Biochemist: The target is a DNA-binding MarR family transcriptional regulator from Actinomycetes: MKGSTTTPATPLDDDALAAGWRDLMQRYQRLSCTLDRTLMSEHELTSSEFNVLEALCVAEPAELKMADLGTRVHLTQSALSRLVGRLEEAGLVHREMCPKDRRAVFARVTDSGRARYAEARPTQRSVLRAEVEAAEAPSTNAFLEACAALPADPADSSSS

The starting design is a 76-residue minibinder: SRYASLKRDLLDYIRVFERLNDPESLEEAKKLYKKVEKAEKKAEEEGEVDEEELDDFYQDVFNLLAKIVEKVMARQ

Predicted starting complex, target first:
Amino acid sequence: MKGSTTTPATPLDDDALAAGWRDLMQRYQRLSCTLDRTLMSEHELTSSEFNVLEALCVAEPAELKMADLGTRVHLTQSALSRLVGRLEEAGLVHREMCPKDRRAVFARVTDSGRARYAEARPTQRSVLRAEVEAAEAPSTNAFLEACAALPADPADSSSS
Amino acid sequence: SRYASLKRDLLDYIRVFERLNDPESLEEAKKLYKKVEKAEKKAEEEGEVDEEELDDFYQDVFNLLAKIVEKVMARQ
């Protein structure tokens, strides 16, 4: 039993890991909240809805199987289906049966969805840019400090 | 600089992905770090920033953060 501490990937259960996790979650949640608030206020989109529109708009052709879309935006199929349903109600996306695979459903961005994405993209990028500019403030990034407390490869730690 | 902040985040994410034993995300983060580094040098040499490229870096770095949160949540 002594050798059965099967390390599933990493020993991330000590106090440093717990603190880093808490700080990572706080930063992620603040940024996600700001994205959701700003995108909803200015463009009537959540951040996840924006991510779906972006994935579809950059695809060639501008459509994806629902399975592939879920992989790209990191959502379960059930969560994705609900979100795409809301986009469909808003006229921004349309779902249709795949002609070559009757079990597959495609999502396609509409002209209105493409327009909404084009209008929202500068807003979304601006929020991300503002977060990066705030992170340039010295010694205030608790997430980075918490992650730096994790053991590091000595070769990496010798770089500037 | 905006490049320096992106690189700092990416170095921390690389350390986290090493601890999470996620080689695909680790490689993605390392590749992105190299791209940001190259873009930083180009901007310095040319005296101007490719704002669209930088915007895409912000998105890519945020996507890696989302992966970290997802992986750590799965271990809770």

Where does it sit?

Structural biologist: On a mostly helical surface. Binder helix 3 lays F62, L65, V69 and their neighbours along a hydrophobic stretch that includes target L24, M25, Y28, L31 and L128, while its D55 and D56 pair with target arginines. From helix 1, D9 reaches target R27. All structures here are computed, and every binding change reflects how a structure prediction model rates that variant's interface, not a measurement.

Biochemist: The first step is L20Y, in binder helix 1. What happens?

Structural biologist: Predicted binding is essentially unchanged. The leucine has no consistent partner, and the tyrosine only grazes target F143, although the pose shifts. The starting design remains the current lead.

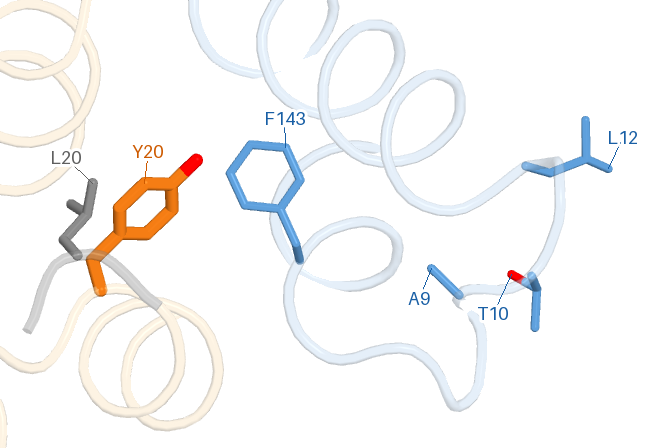
L20Y near target A9, T10, L12 and F143, with the old side chain gray, the new one orange and target residues blue. Each close-up shows one of several predicted models, with close polar atoms joined by dashes; the discussion ignores those that don't recur across predictions.

Biochemist: What about D55Y, in helix 3?

Structural biologist: It is predicted to weaken binding. The aspartate rests against target R125 and forms a salt bridge with target R129. With tyrosine, the binder cannot be placed reliably, plausibly because a bulky, neutral ring cannot replace that charge pairing.

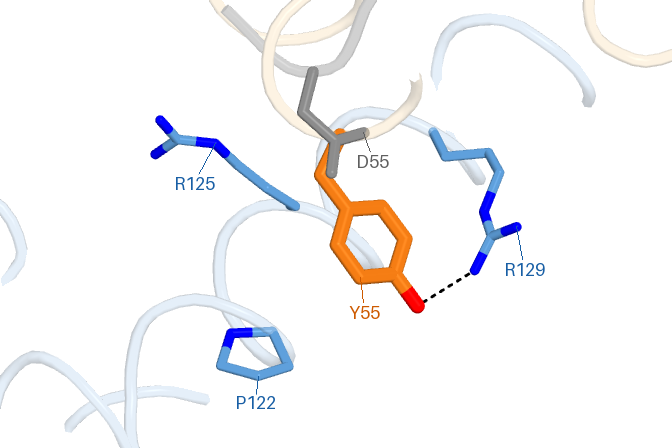
D55Y beside target R125 and R129.

Biochemist: And S5A/L65M?

Structural biologist: Predicted affinity increases, making this the current lead. In helix 1, A5 packs against target V132, which serine only brushed. In helix 3, the flexible methionine keeps leucine's contacts with target L24 and Y28 and adds R27, though binder M73 loses target M25. Either mutation could supply the gain through closer packing.

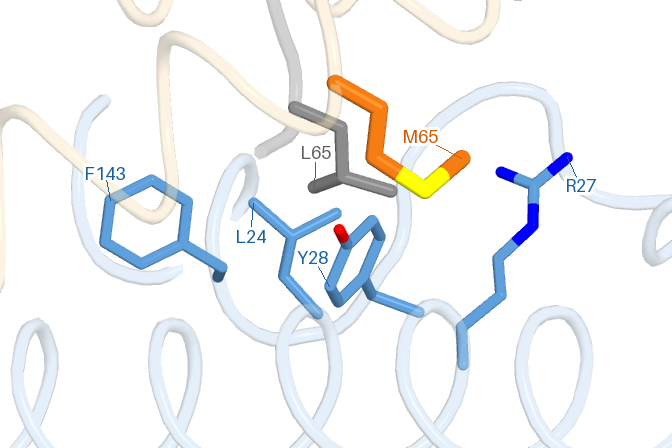
L65M among target L24, R27, Y28 and F143.

Biochemist: What does A66E do on that background?

Structural biologist: It is predicted to stabilize the complex, and joins the current lead. Alanine on helix 3 lies against target Y28 and H74. Glutamate gives up the histidine contact but both packs against Y28 and hydrogen-bonds to it. A carboxylate suits a tyrosine hydroxyl, which may explain the gain in this background.

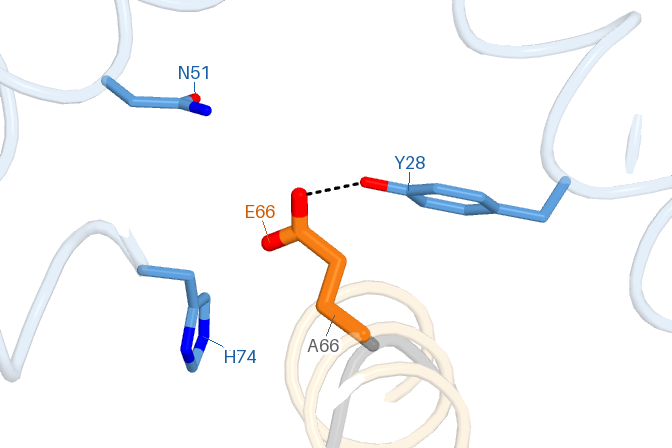
A66E with target Y28, N51 and H74.

Biochemist: How does E52L fare?

Structural biologist: Predicted binding is weaker. This helix 3 glutamate forms a salt bridge with target R121, which leucine hardly reaches. Binder R19 gains a hydrogen bond to the backbone of target L150, but binder M65 loses target L24 and binder E70 loses target H74. The missing charge pair is a likely contributor.

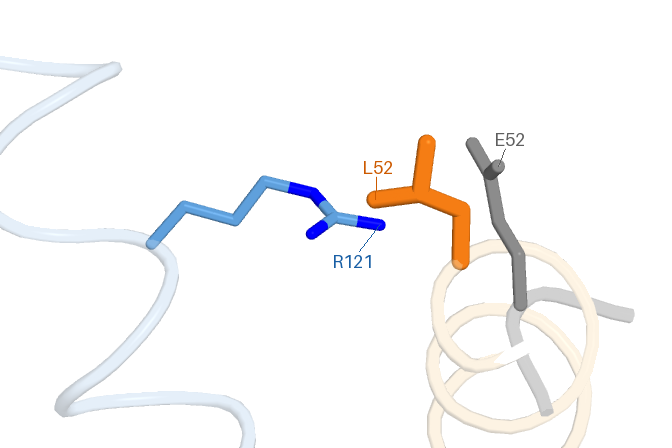
E52L beside target R121.

Biochemist: What about D55F/F62L, both in helix 3?

Structural biologist: Predicted affinity decreases sharply, and no dependable pose emerges. In the current lead, D55 pairs with target R129 and has a backbone hydrogen bond with R125, while binder F62 nestles among target Y28, L31, L35 and L128. Losing the charge and shrinking the hydrophobic anchor could both matter.

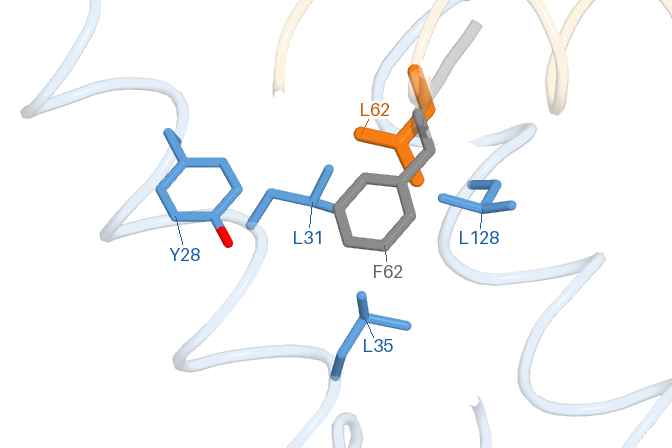
F62L among target Y28, L31, L35 and L128.

Biochemist: And Y13F/L54I/M65L/E66L?

Structural biologist: That set is predicted to destabilize the complex greatly, leaving its arrangement uncertain. Binder Y13 only skims target L24 and R27, and binder L54 has no regular partner. The other mutations undo the methionine and remove the hydrogen bond to target Y28, but I cannot apportion the loss.

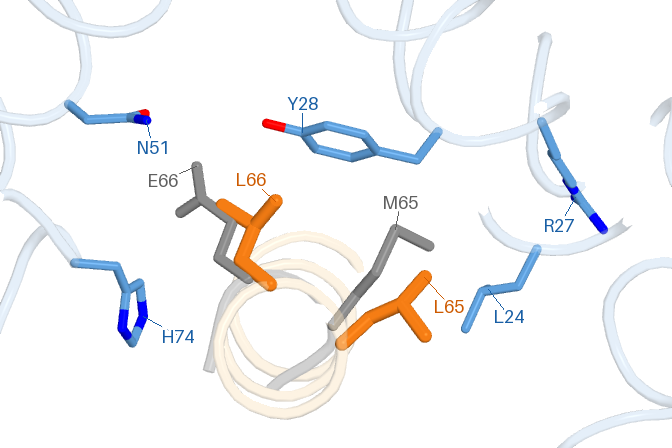
M65L/E66L near target L24, R27, Y28 and H74.

Biochemist: What does R2Y do, at the start of helix 1?

Structural biologist: Predicted binding is much weaker. Arginine lies against target E133, whereas tyrosine makes only glancing contact with target R129 and E133. A rigid ring may fit this charged patch poorly, though the contacts hardly explain so large a drop; binder M73 even regains target M25.

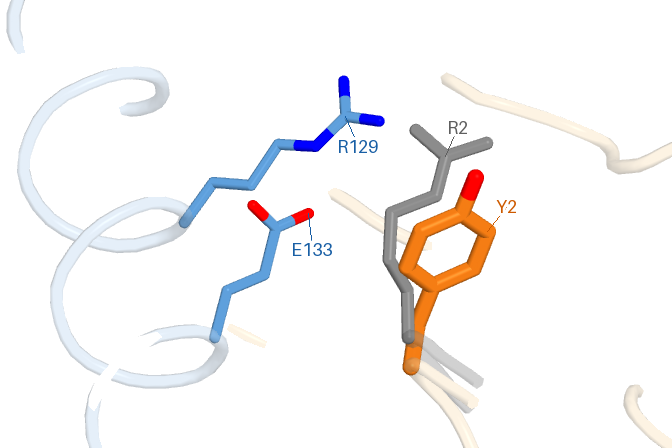
R2Y beside target R129 and E133.

Biochemist: How about L6F/R19L/Y58F/E70L?

Structural biologist: Predicted affinity decreases. In helix 1, F6 holds target V132 more loosely than leucine did, L19 loses arginine's faint contacts, and D9 loses its salt bridge to target R27. In helix 3, F58 keeps target R129 and V132 but not L128, and L70 touches target H74 without glutamate's hydrogen bond. Several small losses may add up.

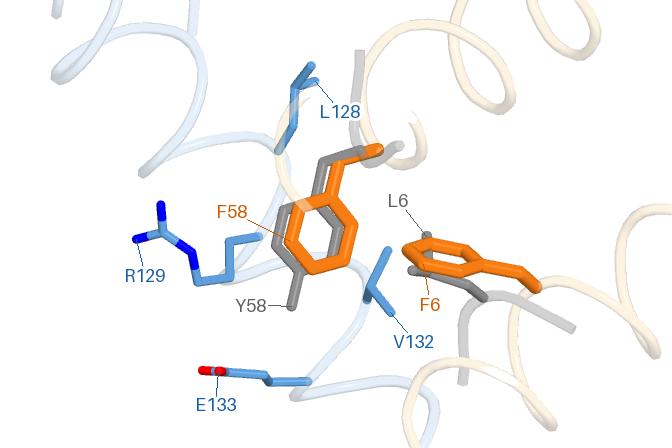
Y58F/L6F with target L128, R129, V132 and E133.

Biochemist: What happens with D55L/M65L/E66G/K67E?

Structural biologist: These helix 3 mutations are predicted to weaken binding greatly. L55 still lies against target R125 and R129 but cannot form a salt bridge. Binder L65 loses target R27, G66 scarcely meets target Y28, and binder D12 leaves target L144. A new hydrogen bond from E67 to target H74, where lysine had no partner, apparently cannot compensate.

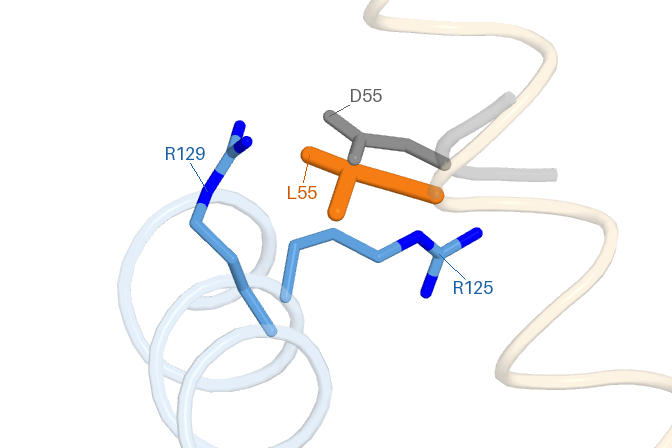
D55L beside target R125 and R129.

Biochemist: And Q59G/M65G?

Structural biologist: Predicted binding is far weaker, with no trustworthy placement. Binder Q59 hydrogen-bonds to target Q124 and R125, and binder M65 covers target L24, R27 and Y28. Glycine removes both side chains and may also loosen helix 3 itself.

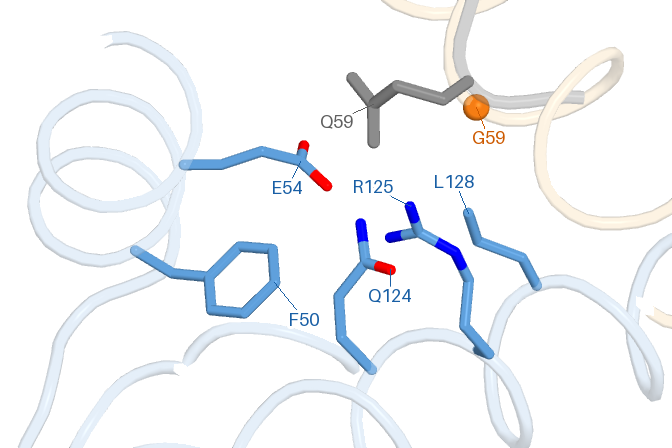
Q59G among target E54, Q124, R125 and L128.

Biochemist: What comes of R15L/R19Y/E52Y/F62N?

Structural biologist: Predicted affinity decreases steeply, and the pose is unresolved. The binder's R15 and R19 touch the target only lightly, around C147. Likelier causes are the lost salt bridge to target R121 and a small, polar asparagine facing target L31, L35 and L128, though this step isolates neither.

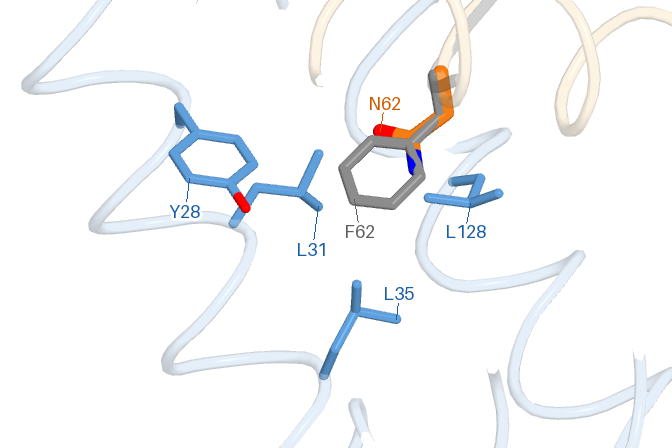
F62N, laid onto the earlier design's pose, with target Y28, L31, L35 and L128.

Biochemist: What about Y58F/Q59Y/M65Q/V72F?

Structural biologist: It is predicted to destabilize the complex severely, and the new contacts cannot be read with confidence. All four sit on the binding face of helix 3, from Y58 against target V132 to V72 against target W21. Rings at 59 and 72 might crowd the interface, while glutamine at 65 is less hydrophobic than methionine.

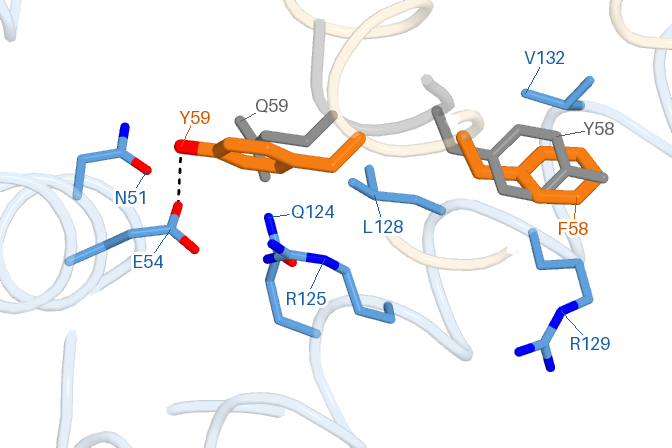
Q59Y/Y58F near target Q124, R125, L128, R129 and V132.

Biochemist: How does R2E/V69L fare?

Structural biologist: Predicted binding is weaker. Where arginine rested against target E133, glutamate brings a like charge, which probably repels. On helix 3, leucine keeps valine's contacts with target M25 and Y28 but trades W21 for L24. Its own effect is unclear.

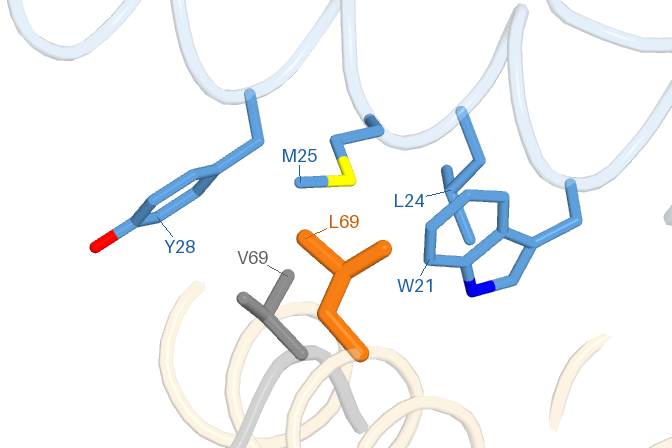
V69L among target W21, L24, M25 and Y28.

Biochemist: And R2S/D9E/Y58F/F62Y?

Structural biologist: This combination is predicted to strengthen binding and becomes the current lead. S2 hydrogen-bonds to target R129 and E133, replacing arginine's packing. E9 preserves the salt bridge to target R27, and both rings keep their predecessors' partners. Elsewhere, binder A5 gains target E133, binder E51 pairs with target R129, and binder M65 exchanges target L24 for L31, while binder E70 eases off target H74. The small serine may let helix 1 settle closer, but no mutation can take sole credit.

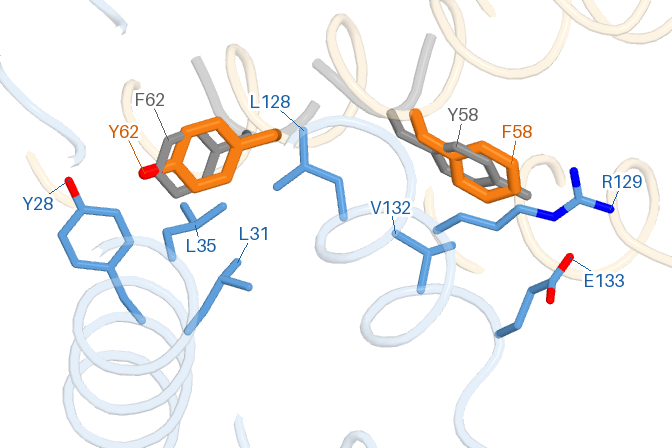
F62Y/Y58F with target Y28, L31, L35, L128, R129 and V132.

Biochemist: From there, what does S2A/A5M/R15K/I68V do?

Structural biologist: Predicted affinity decreases greatly. A2 lacks serine's hydrogen bonds, M5 keeps target E133 but loses V132, and the shorter V68 draws back from target L24. Binder K15 sits closer to target A148 and binder M65 reaches target R27, but the losses seem to dominate.

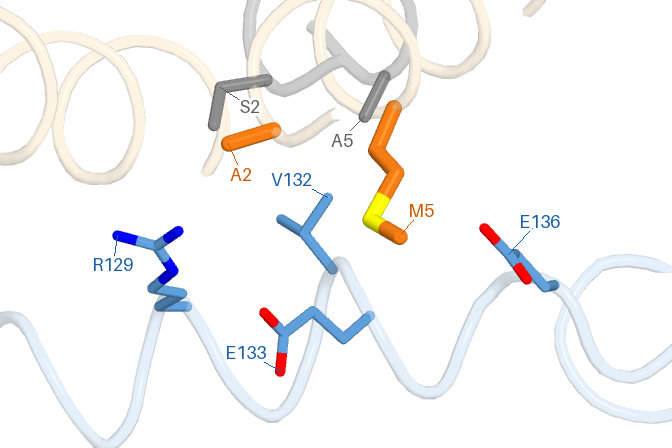
A5M/S2A near target R129, V132 and E133.

Biochemist: What about E70S, in helix 3?

Structural biologist: Predicted binding stays about the same, so the current lead stands. Glutamate only brushes target H74 in this design, and serine has no lasting contact, so there seems little to lose.

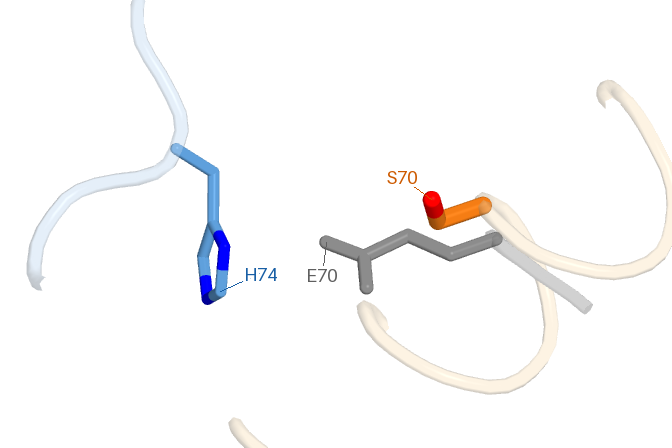
E70S beside target H74.

Biochemist: And L54T/F58V?

Structural biologist: The pair is predicted to weaken binding. T54 meets target R129 more fully than leucine did, but V58, while retaining target L128 and R129, falls short of V132. Binder L6 picks up that valine and binder E51 gains a backbone hydrogen bond with target R129, yet binder A5 and M65 lose target E133 and L31, respectively. The ring's reach at 58 may be what is missing.

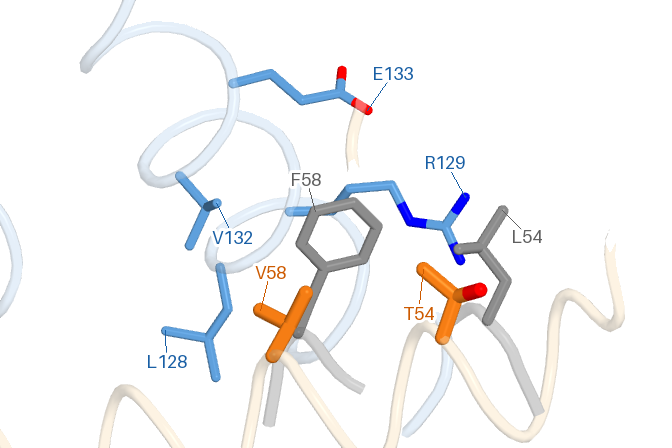
F58V/L54T with target L128, R129, V132 and E133.

Biochemist: What does E66G do?

Structural biologist: Predicted affinity is about unchanged, and the current lead keeps E66. Glycine gives up the hydrogen bond and most of the packing against target Y28. The contacts don't explain this tolerance, given the earlier gain from A66E; perhaps that bond matters less in this background.

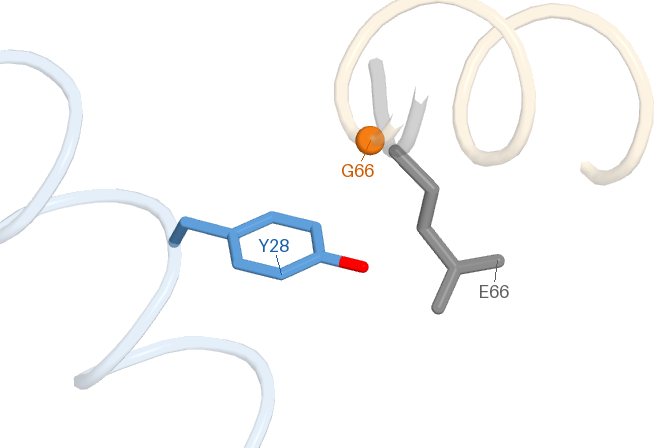
E66G beside target Y28.

Biochemist: Which design comes out best overall?

Structural biologist: The one carrying R2S/S5A/D9E/Y58F/F62Y/L65M/A66E, with a confidently modelled interface and far stronger predicted binding than the start: SSYAALKRELLDYIRVFERLNDPESLEEAKKLYKKVEKAEKKAEEEGEVDEEELDDFFQDVYNLMEKIVEKVMARQ

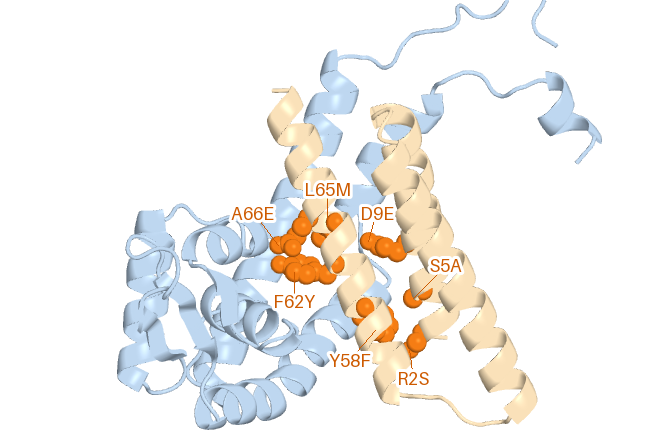
The final complex, with the target pale blue, the binder pale orange and side chains that differ from the start as orange spheres.

Biochemist: So what does this target want from a binder?

Structural biologist: The predictions favor a helix with a hydrophobic face and an acidic end. Aromatic rings at binder 58 and 62 cover target V132, L128, L31, L35 and Y28. Binder M65, I68, V69, V72 and M73 extend that nonpolar surface toward target W21. Acids at binder 51, 52, 55 and 56 meet target R121, R125 and R129, with single mutations supporting 52 and 55. Between these regions, binder Q59 hydrogen-bonds to target Q124 and R125.

On helix 1, they favor a small polar residue at 2, alanine at 5 and an acid at 9 facing target R27. Binder positions 20 and 70 tolerate the mutations tried, and E66 helps in one background but appears dispensable in the best design.

The predictions argue against hydrophobic or aromatic replacements for the acids at 52 and 55, and against tyrosine at 2. They also disfavor glutamate at 2, losing the rings at 58 or 62, and replacing Q59, although those warnings rest on combined mutations and are less certain.